Target, a dihydroneopterin aldolase/epimerase domain-containing protein from Chitinophagaceae: MLTVSLDSIKLLAPHGLYPQEHILGNSFEVDVDVNLPDAQPWPFADYTLIQQTVTKIFNKEGQLLESFVYNIHSALKELFPVSITVRVAVRKLNPPMPGVVGYAQVCYEK

Starting design, an 86-residue minibinder: SNSNKKKKNNITEEQFQKLLEEAKKRYREIYKKYGKETSPENEKNLERQIKTRYAFALDEPDYPVERFRKALEEFMDRIEKAVKGQ

In silico complex, binder last:
């Protein structure tokens, strides 16, 4: 299986409505794995298109983490229909919750 | 004012179609050069990605043909290195 990955795509969201969201950060990270058949000739996946797809979808207004994950995954499956699976993980860094939590993550692989 | 500064100087569909056909020809030549076989499905996969790059270029405020050519050449160079190493 050939995997093309783009890990820790860093994204900034607009500031939230509450001051603690500014202190805790509005930073997101996205991981993408495109798993391709191990067959000759190997299919190719242009990782610059992966980055552009993620960025375009992330810039849409008003999406939940689950919506980002689903929409990115759907777009990448459409771009790479030859893929066996596509894994998308979206992390919200320093989430606004009790305690010290590095990130909250939603991940989807299909 | 300088109206040329306000116009999008984006790659045209005619320019895109020419570059697409050149890339498909280079793709087939790469496999021939290294004595390897490709498939119609892998060529469709290549074409889909090049068409997607063109769709993104249309959404950009300034994406001239030379910028598209360079991006496409870099992609094809990576494919050639991968085919050579197979």

The site on the target comprised a loop running from Gln40 to Asp46, a helix bearing Thr48, Leu49, Gln52, Thr53 and Lys56, and a patch from Glu78 to Val82 where another helix gives way to a loop. The starting binder met it mainly with its second and third helices. All structures and binding effects described here were predicted by computation, and none was measured in a laboratory. Each design was made from, and compared with, the best one so far, called the reference.

The first design, Ala55Lys/Ala82His, ranked higher than the start. Position 55, in the binder's second helix, made no steady target contact as either residue. Position 82, in the third helix, lay against target Phe44 before and after. Histidine offers an aromatic neighbor more surface than alanine does, but neither replacement was tested alone, so the credit could not be assigned. Both entered the reference.

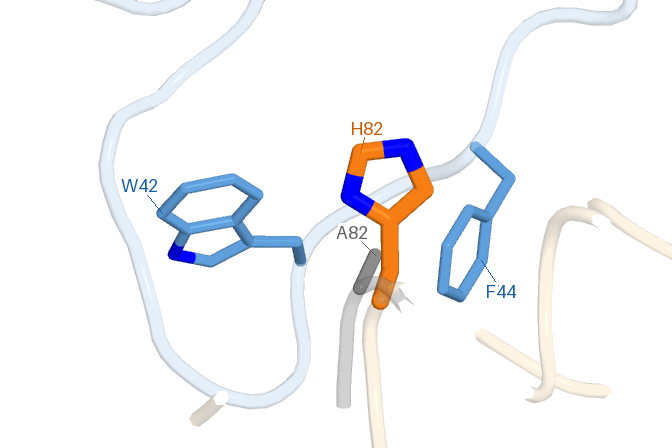
Ala82His beside target Trp42 and Phe44, with the old side chain in gray, the new one in orange and target residues in blue. In every panel, a dashed line is a polar contact in that particular model; only those that persist from model to model count as bonds in the text.

Tyr31Leu, in the first helix, left predicted affinity about the same. The tyrosine had rested on target Pro41, with which leucine kept no steady contact. Elsewhere, binder Arg48 gained a hydrogen bond to the backbone of target Leu79, and such adjustments may have offset the loss. The reference kept its tyrosine.

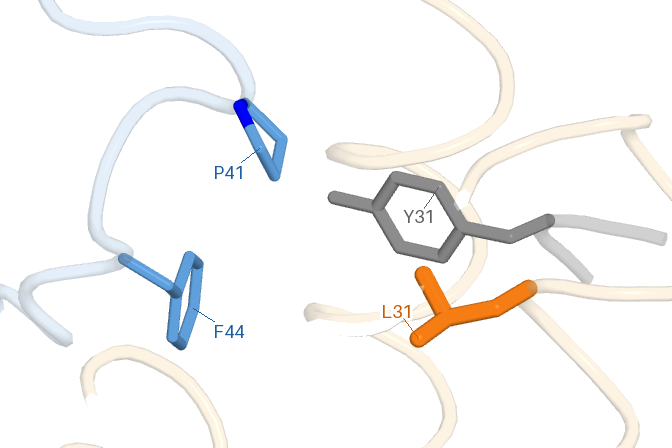
Tyr31Leu with target Pro41 and Phe44.

Arg48Phe, in the second helix, was predicted to weaken binding and was dropped. Arginine had lain along target Leu79 and Pro81, whereas phenylalanine touched only the proline. A long, flexible side chain with a polar tip may follow the end of this target helix better than a rigid ring.

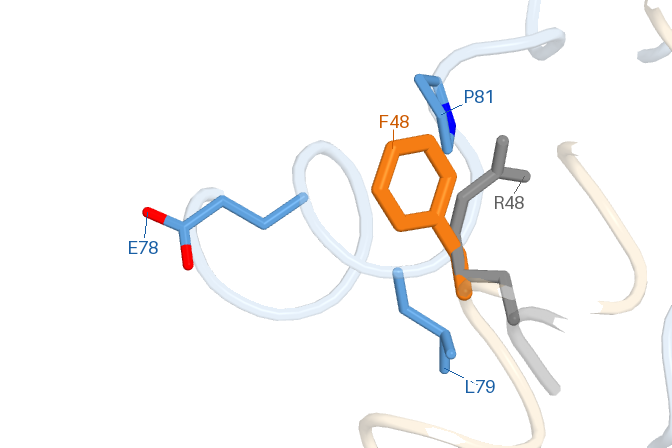
Arg48Phe with target Glu78, Leu79 and Pro81.

Phe75Tyr/Val83Tyr, both in the third helix, ranked far lower, and the complex could no longer be modelled with confidence. In the reference, Phe75 sat against target Phe44 and Asp46, while Val83 only grazed target Phe44. An added hydroxyl at 75 or a much larger side chain at 83 could have crowded the interface, but the two were not separated. Neither was kept.

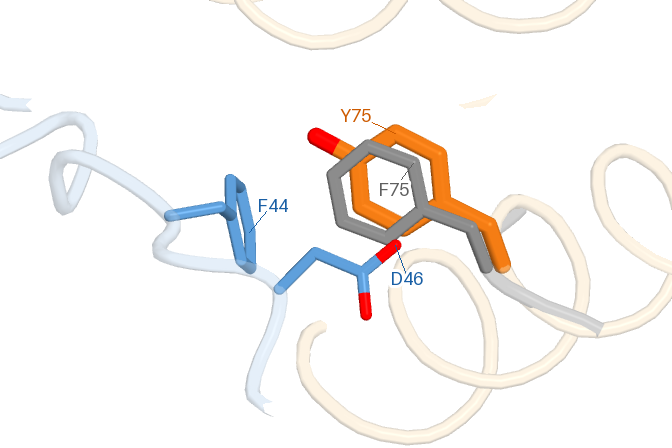
Phe75Tyr near target Phe44 and Asp46, with the variant laid onto the earlier design's pose.

Gln49Leu, in the second helix, was expected to reduce affinity sharply. The glutamine had hydrogen-bonded to the backbone of target Phe44 and Asp46 while fitting against target Leu49 and Phe80. With leucine, no reliable binding arrangement emerged. Leucine suits hydrophobic neighbors but offers nothing to backbone polar groups, which are costly to bury without a partner. That probably explained the loss, and glutamine stayed.

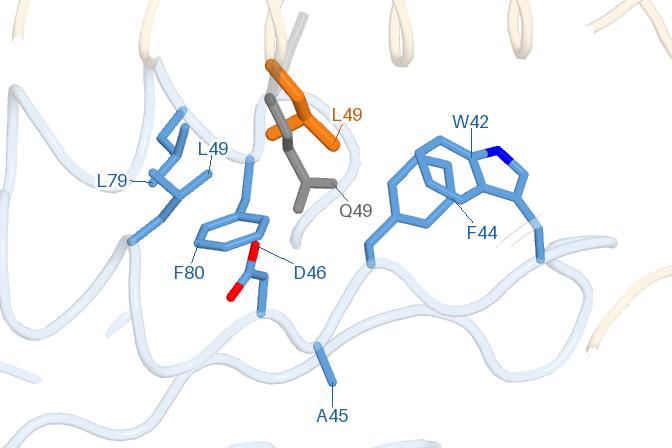
Gln49Leu among target Phe44, Asp46, Leu49, Phe80 and their neighbors.

With Lys36Phe, predicted affinity was higher. The lysine, in the loop between the binder's first two helices, had no steady partner, whereas phenylalanine settled on target Gln40 and Pro41. Aromatic rings stack well on proline, so this probably extended the interface usefully. Binder His82 also gained a hydrogen bond to the backbone of target Trp42, and binder Lys44 now touched target Pro81. This design became the reference.

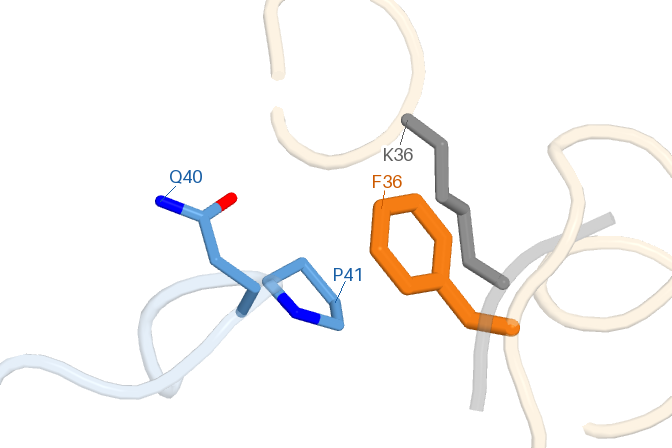
Lys36Phe with target Gln40 and Pro41, with the old binder laid onto the new pose.

Gln49Arg/Arg53Asp, in the second helix, was predicted to be severely damaging and was discarded. Its placement on the target was too uncertain to read contacts from. The pair removed the glutamine that bonded to the target backbone, along with an arginine that formed a salt bridge with target Asp46 and leaned on target Leu49. Aspartate at 53 might also repel target Asp46, though this design could not apportion the harm.

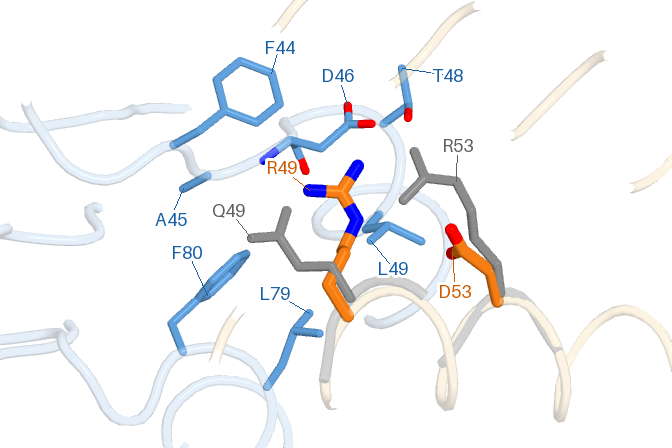
Gln49Arg/Arg53Asp near target Phe44, Asp46 and Leu49, with the variant laid onto the earlier design's pose.

Val83Met, near the end of the third helix, was predicted to be tolerated, without a gain. Valine touched target Pro41 in the current reference, and methionine did the same. The longer nonpolar chain found no new partner and was not adopted.

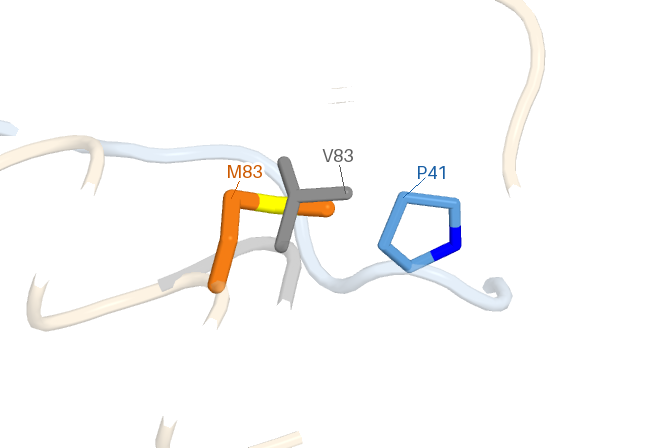
Val83Met beside target Pro41.

Lys44Phe, in the second helix, ranked level with the reference. Both side chains lay against target Pro81, so exchanging a charged chain for a ring apparently mattered little here. An aromatic residue beside a proline was thus no guarantee of improvement, and the lysine stayed.

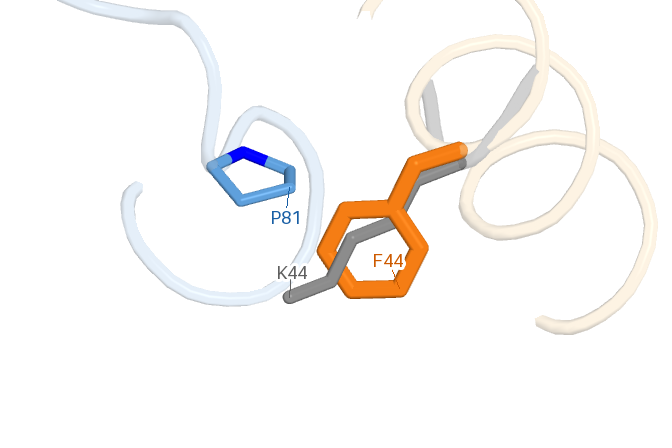
Lys44Phe beside target Pro81.

For Asn45Phe, one position along, predicted affinity was essentially unchanged. Asparagine had hydrogen-bonded to the backbone of target Phe44 and touched target Val82. Phenylalanine gave up the bond but spread across target Leu36, Pro43, Phe44, Ala45, Phe80 and Val82. The added hydrophobic burial may simply have paid for the lost polar interaction. The reference retained asparagine.

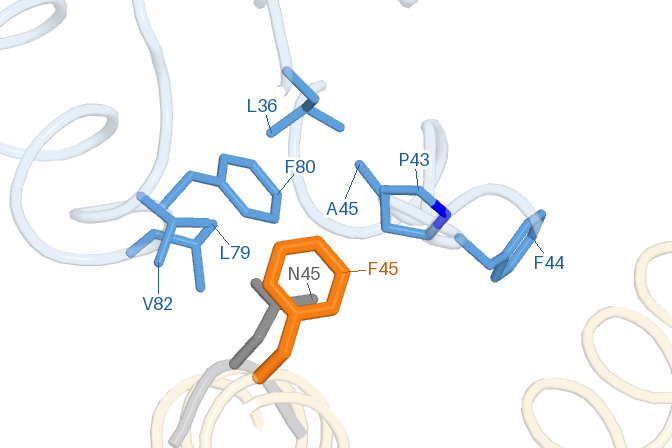
Asn45Phe among target Leu36, Pro43, Phe44, Ala45, Leu79, Phe80 and Val82.

Asp59Ser, at the end of the second helix, was expected to have little effect on affinity. A salt bridge with target Lys56 became a hydrogen bond to the same residue. Water competes for charged groups at the rim of an interface, which may be why a neutral polar partner served equally well. The replacement was not carried forward.

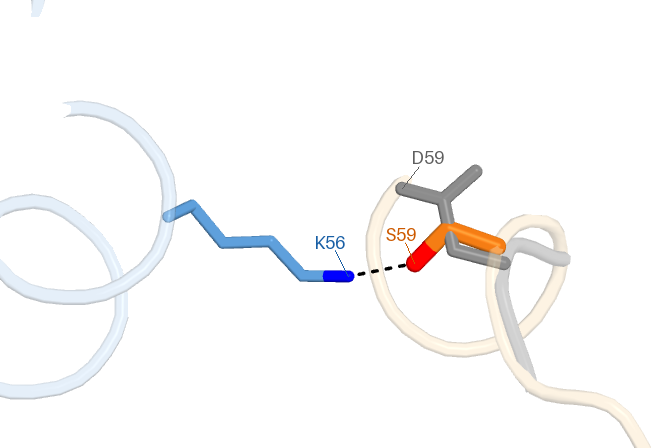
Asp59Ser with target Lys56.

Phe36Leu/Arg78Ser ranked far below the reference and was set aside. In the binder's loop, leucine lost the hold that phenylalanine had on target Gln40 and Pro41. In the third helix, serine lost arginine's salt bridge with target Asp46 and its contact with target Phe44. The shorter side chains seemed unable to reach their partners, although the share of each in the decline remained unknown.

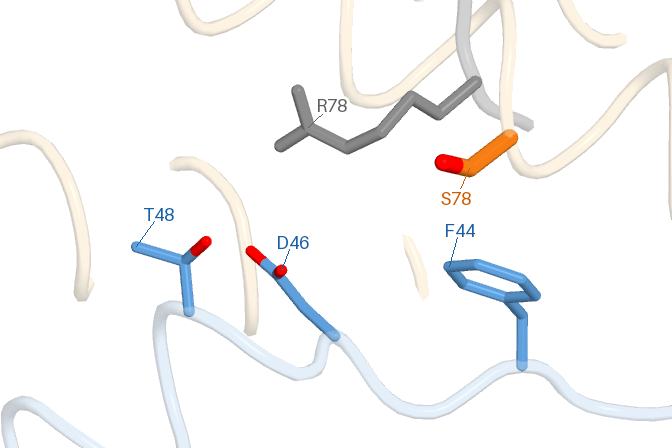
Arg78Ser with target Phe44, Asp46 and Thr48.

Val83Pro was predicted to weaken binding, and valine was kept. Position 83 lost its contact with target Pro41, and binder Phe36 also came away from target Gln40 and Pro41. Proline lacks the backbone amide hydrogen that a helix needs. Since methionine had been tolerated, a disturbed end of the third helix was a plausible cause.

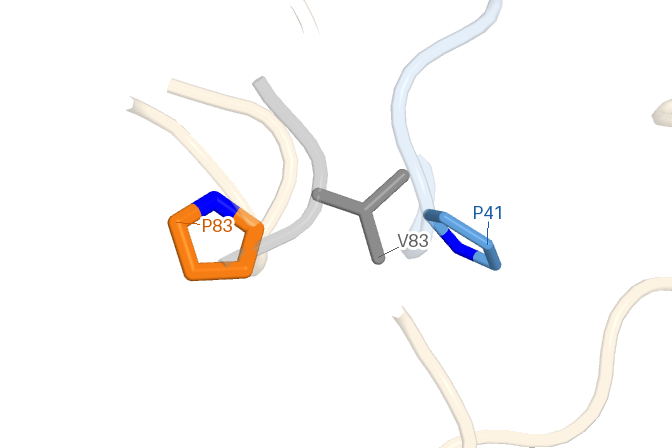
Val83Pro near target Pro41.

Predicted affinity was much lower with Gln49Ile, which was not retained. As with leucine, the binder found no dependable position on the target. Isoleucine is hydrophobic enough for target Leu49, Leu79 and Phe80, but it cannot reproduce glutamine's hydrogen bonds to the target loop, again suggesting that those bonds were central.

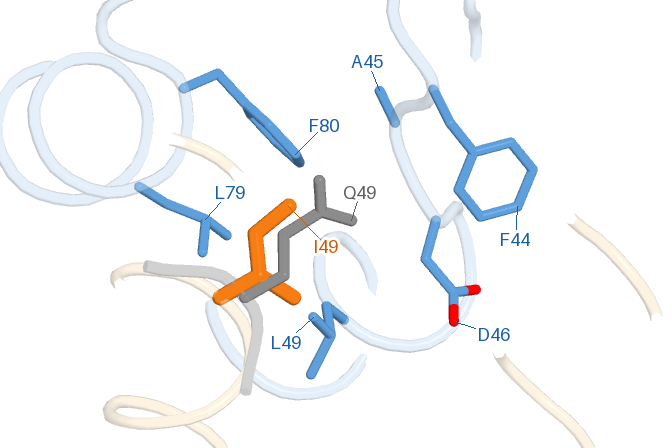
Gln49Ile near target Phe44, Asp46, Leu49 and Phe80, with the variant laid onto the earlier design's pose.

Gln49Arg, this time alone, was predicted to be strongly damaging. Arginine lay against target Asp46, Leu49 and Phe80 but lacked glutamine's backbone hydrogen bonds, and binder Asn45 lost its own bond to the backbone of target Phe44. Polarity alone was evidently insufficient. The site appeared to need an amide of glutamine's length, able both to donate and to accept, and the reference was unchanged.

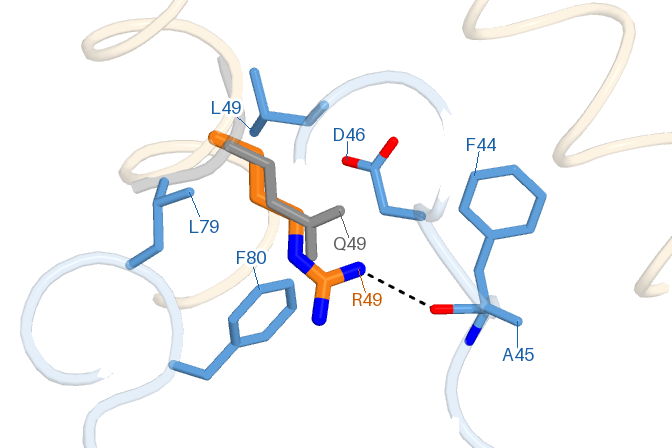
Gln49Arg among target Phe44, Ala45, Asp46, Leu49, Leu79 and Phe80.

Arg53Val was predicted to be tolerated, ranking about even with the reference. Valine gave up the salt bridge with target Asp46 but still touched target Leu49. This suggested that the charge at 53 was dispensable, perhaps because binder Arg78 also paired with that aspartate. With nothing gained, arginine remained.

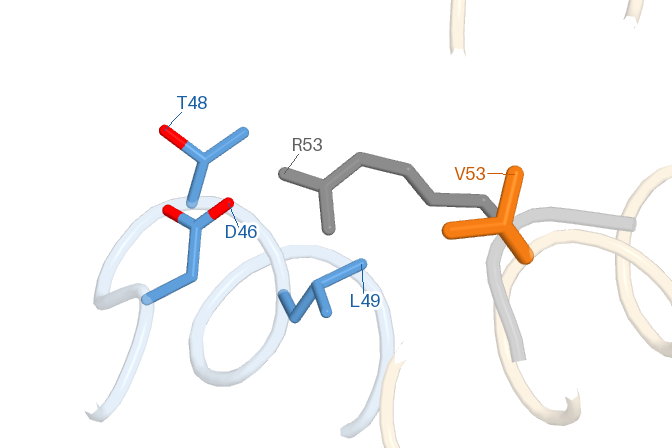
Arg53Val with target Asp46, Thr48 and Leu49.

Lys44Ala was expected to enhance affinity and became the reference. Lysine had touched target Pro81, while alanine made no steady target contact, so the position's own contacts did not explain the gain. Nearby, binder Arg48 acquired a hydrogen bond to the backbone of target Leu79, and binder Arg53 one to target Thr48. Alanine favors helices and takes little room, so it may have helped the second helix settle in a way that neither lysine nor phenylalanine allowed.

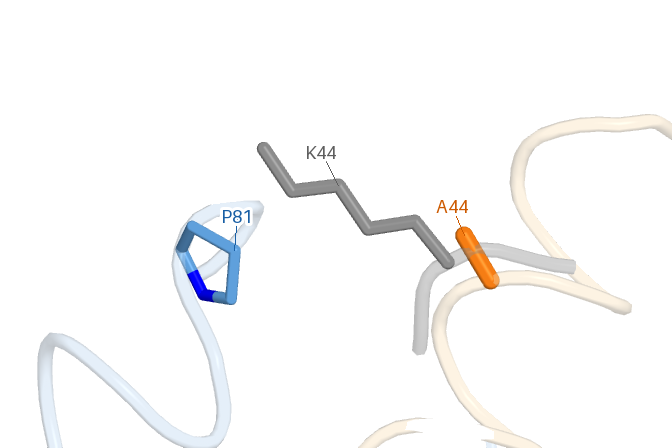
Lys44Ala near target Pro81.

Arg69Gln, in the third helix, made no appreciable difference to predicted affinity. Neither residue engaged the target steadily, consistent with a position outside the interface. It was not taken up.

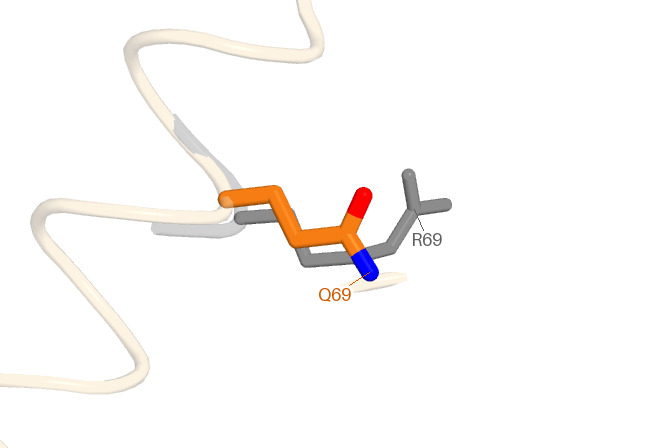
Arg69Gln, with no target residue close enough to be drawn.

Arg53Tyr/Ile79Val was predicted to be advantageous. Tyrosine exchanged the salt bridge with target Asp46 for a hydrogen bond, kept the contact with target Leu49 and bonded to that residue's backbone, while the bond to target Thr48 was lost. In the third helix, the smaller valine still lay against target Phe44. Binder Leu46 and Arg78 gained contact with target Phe44 too, and binder Glu60 formed a salt bridge with target Lys56. A ring with a hydroxyl plausibly suits a spot between a leucine and an aspartate, but the gain belonged to the pair, and both were kept.

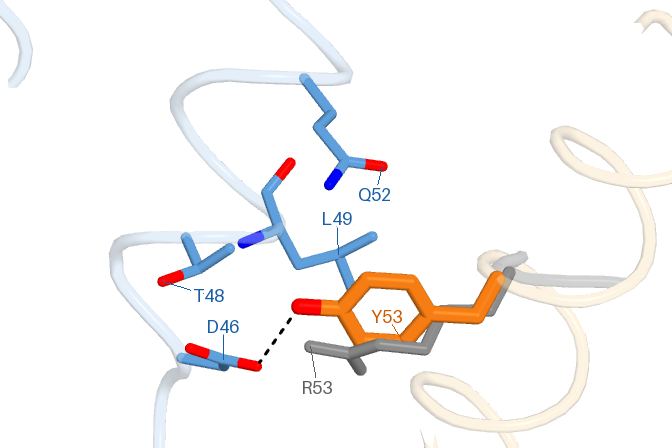
Arg53Tyr with target Asp46, Thr48, Leu49 and Gln52.

That design was the best overall. It carried Lys36Phe, Lys44Ala, Arg53Tyr, Ala55Lys, Ile79Val and Ala82His, ranked far higher than the start, and had a confidently predicted interface.

Final design: SNSNKKKKNNITEEQFQKLLEEAKKRYREIYKKYGFETSPENEANLERQIKTYYKFALDEPDYPVERFRKALEEFMDRVEKHVKGQ

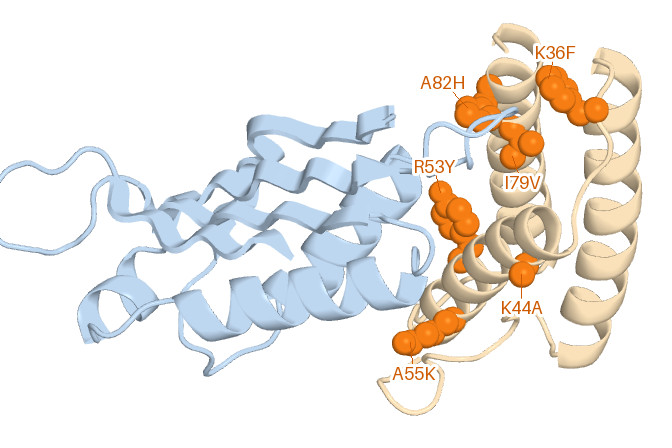
The whole final complex, with the target in pale blue, the binder in pale orange and the side chains that differ from the start as orange spheres.

For this target, the predictions favored above all a glutamine at binder position 49, bonding to the backbone of target Phe44 and Asp46 from beside target Leu49 and Phe80. They also favored an aromatic ring at binder position 36 over target Gln40 and Pro41, arginine at 48 by target Leu79 and Pro81, and alanine at 44. In the best model, binder Leu46, Phe75, Arg78, Val79 and His82 surrounded target Phe44, with Arg78 also pairing with target Asp46, while binder Thr52, Tyr53 and Phe56 covered target Leu49. The individual worth of these surrounding residues was less certain, since they were changed only in pairs or not at all.

Binder positions 31, 45, 53, 59 and 69 each tolerated an alternative, and 83 accepted methionine. The predictions argued against leucine, isoleucine or arginine at 49, phenylalanine at 48 and proline at 83, as well as against introducing tyrosines at both 75 and 83 or shortening both 36 and 78.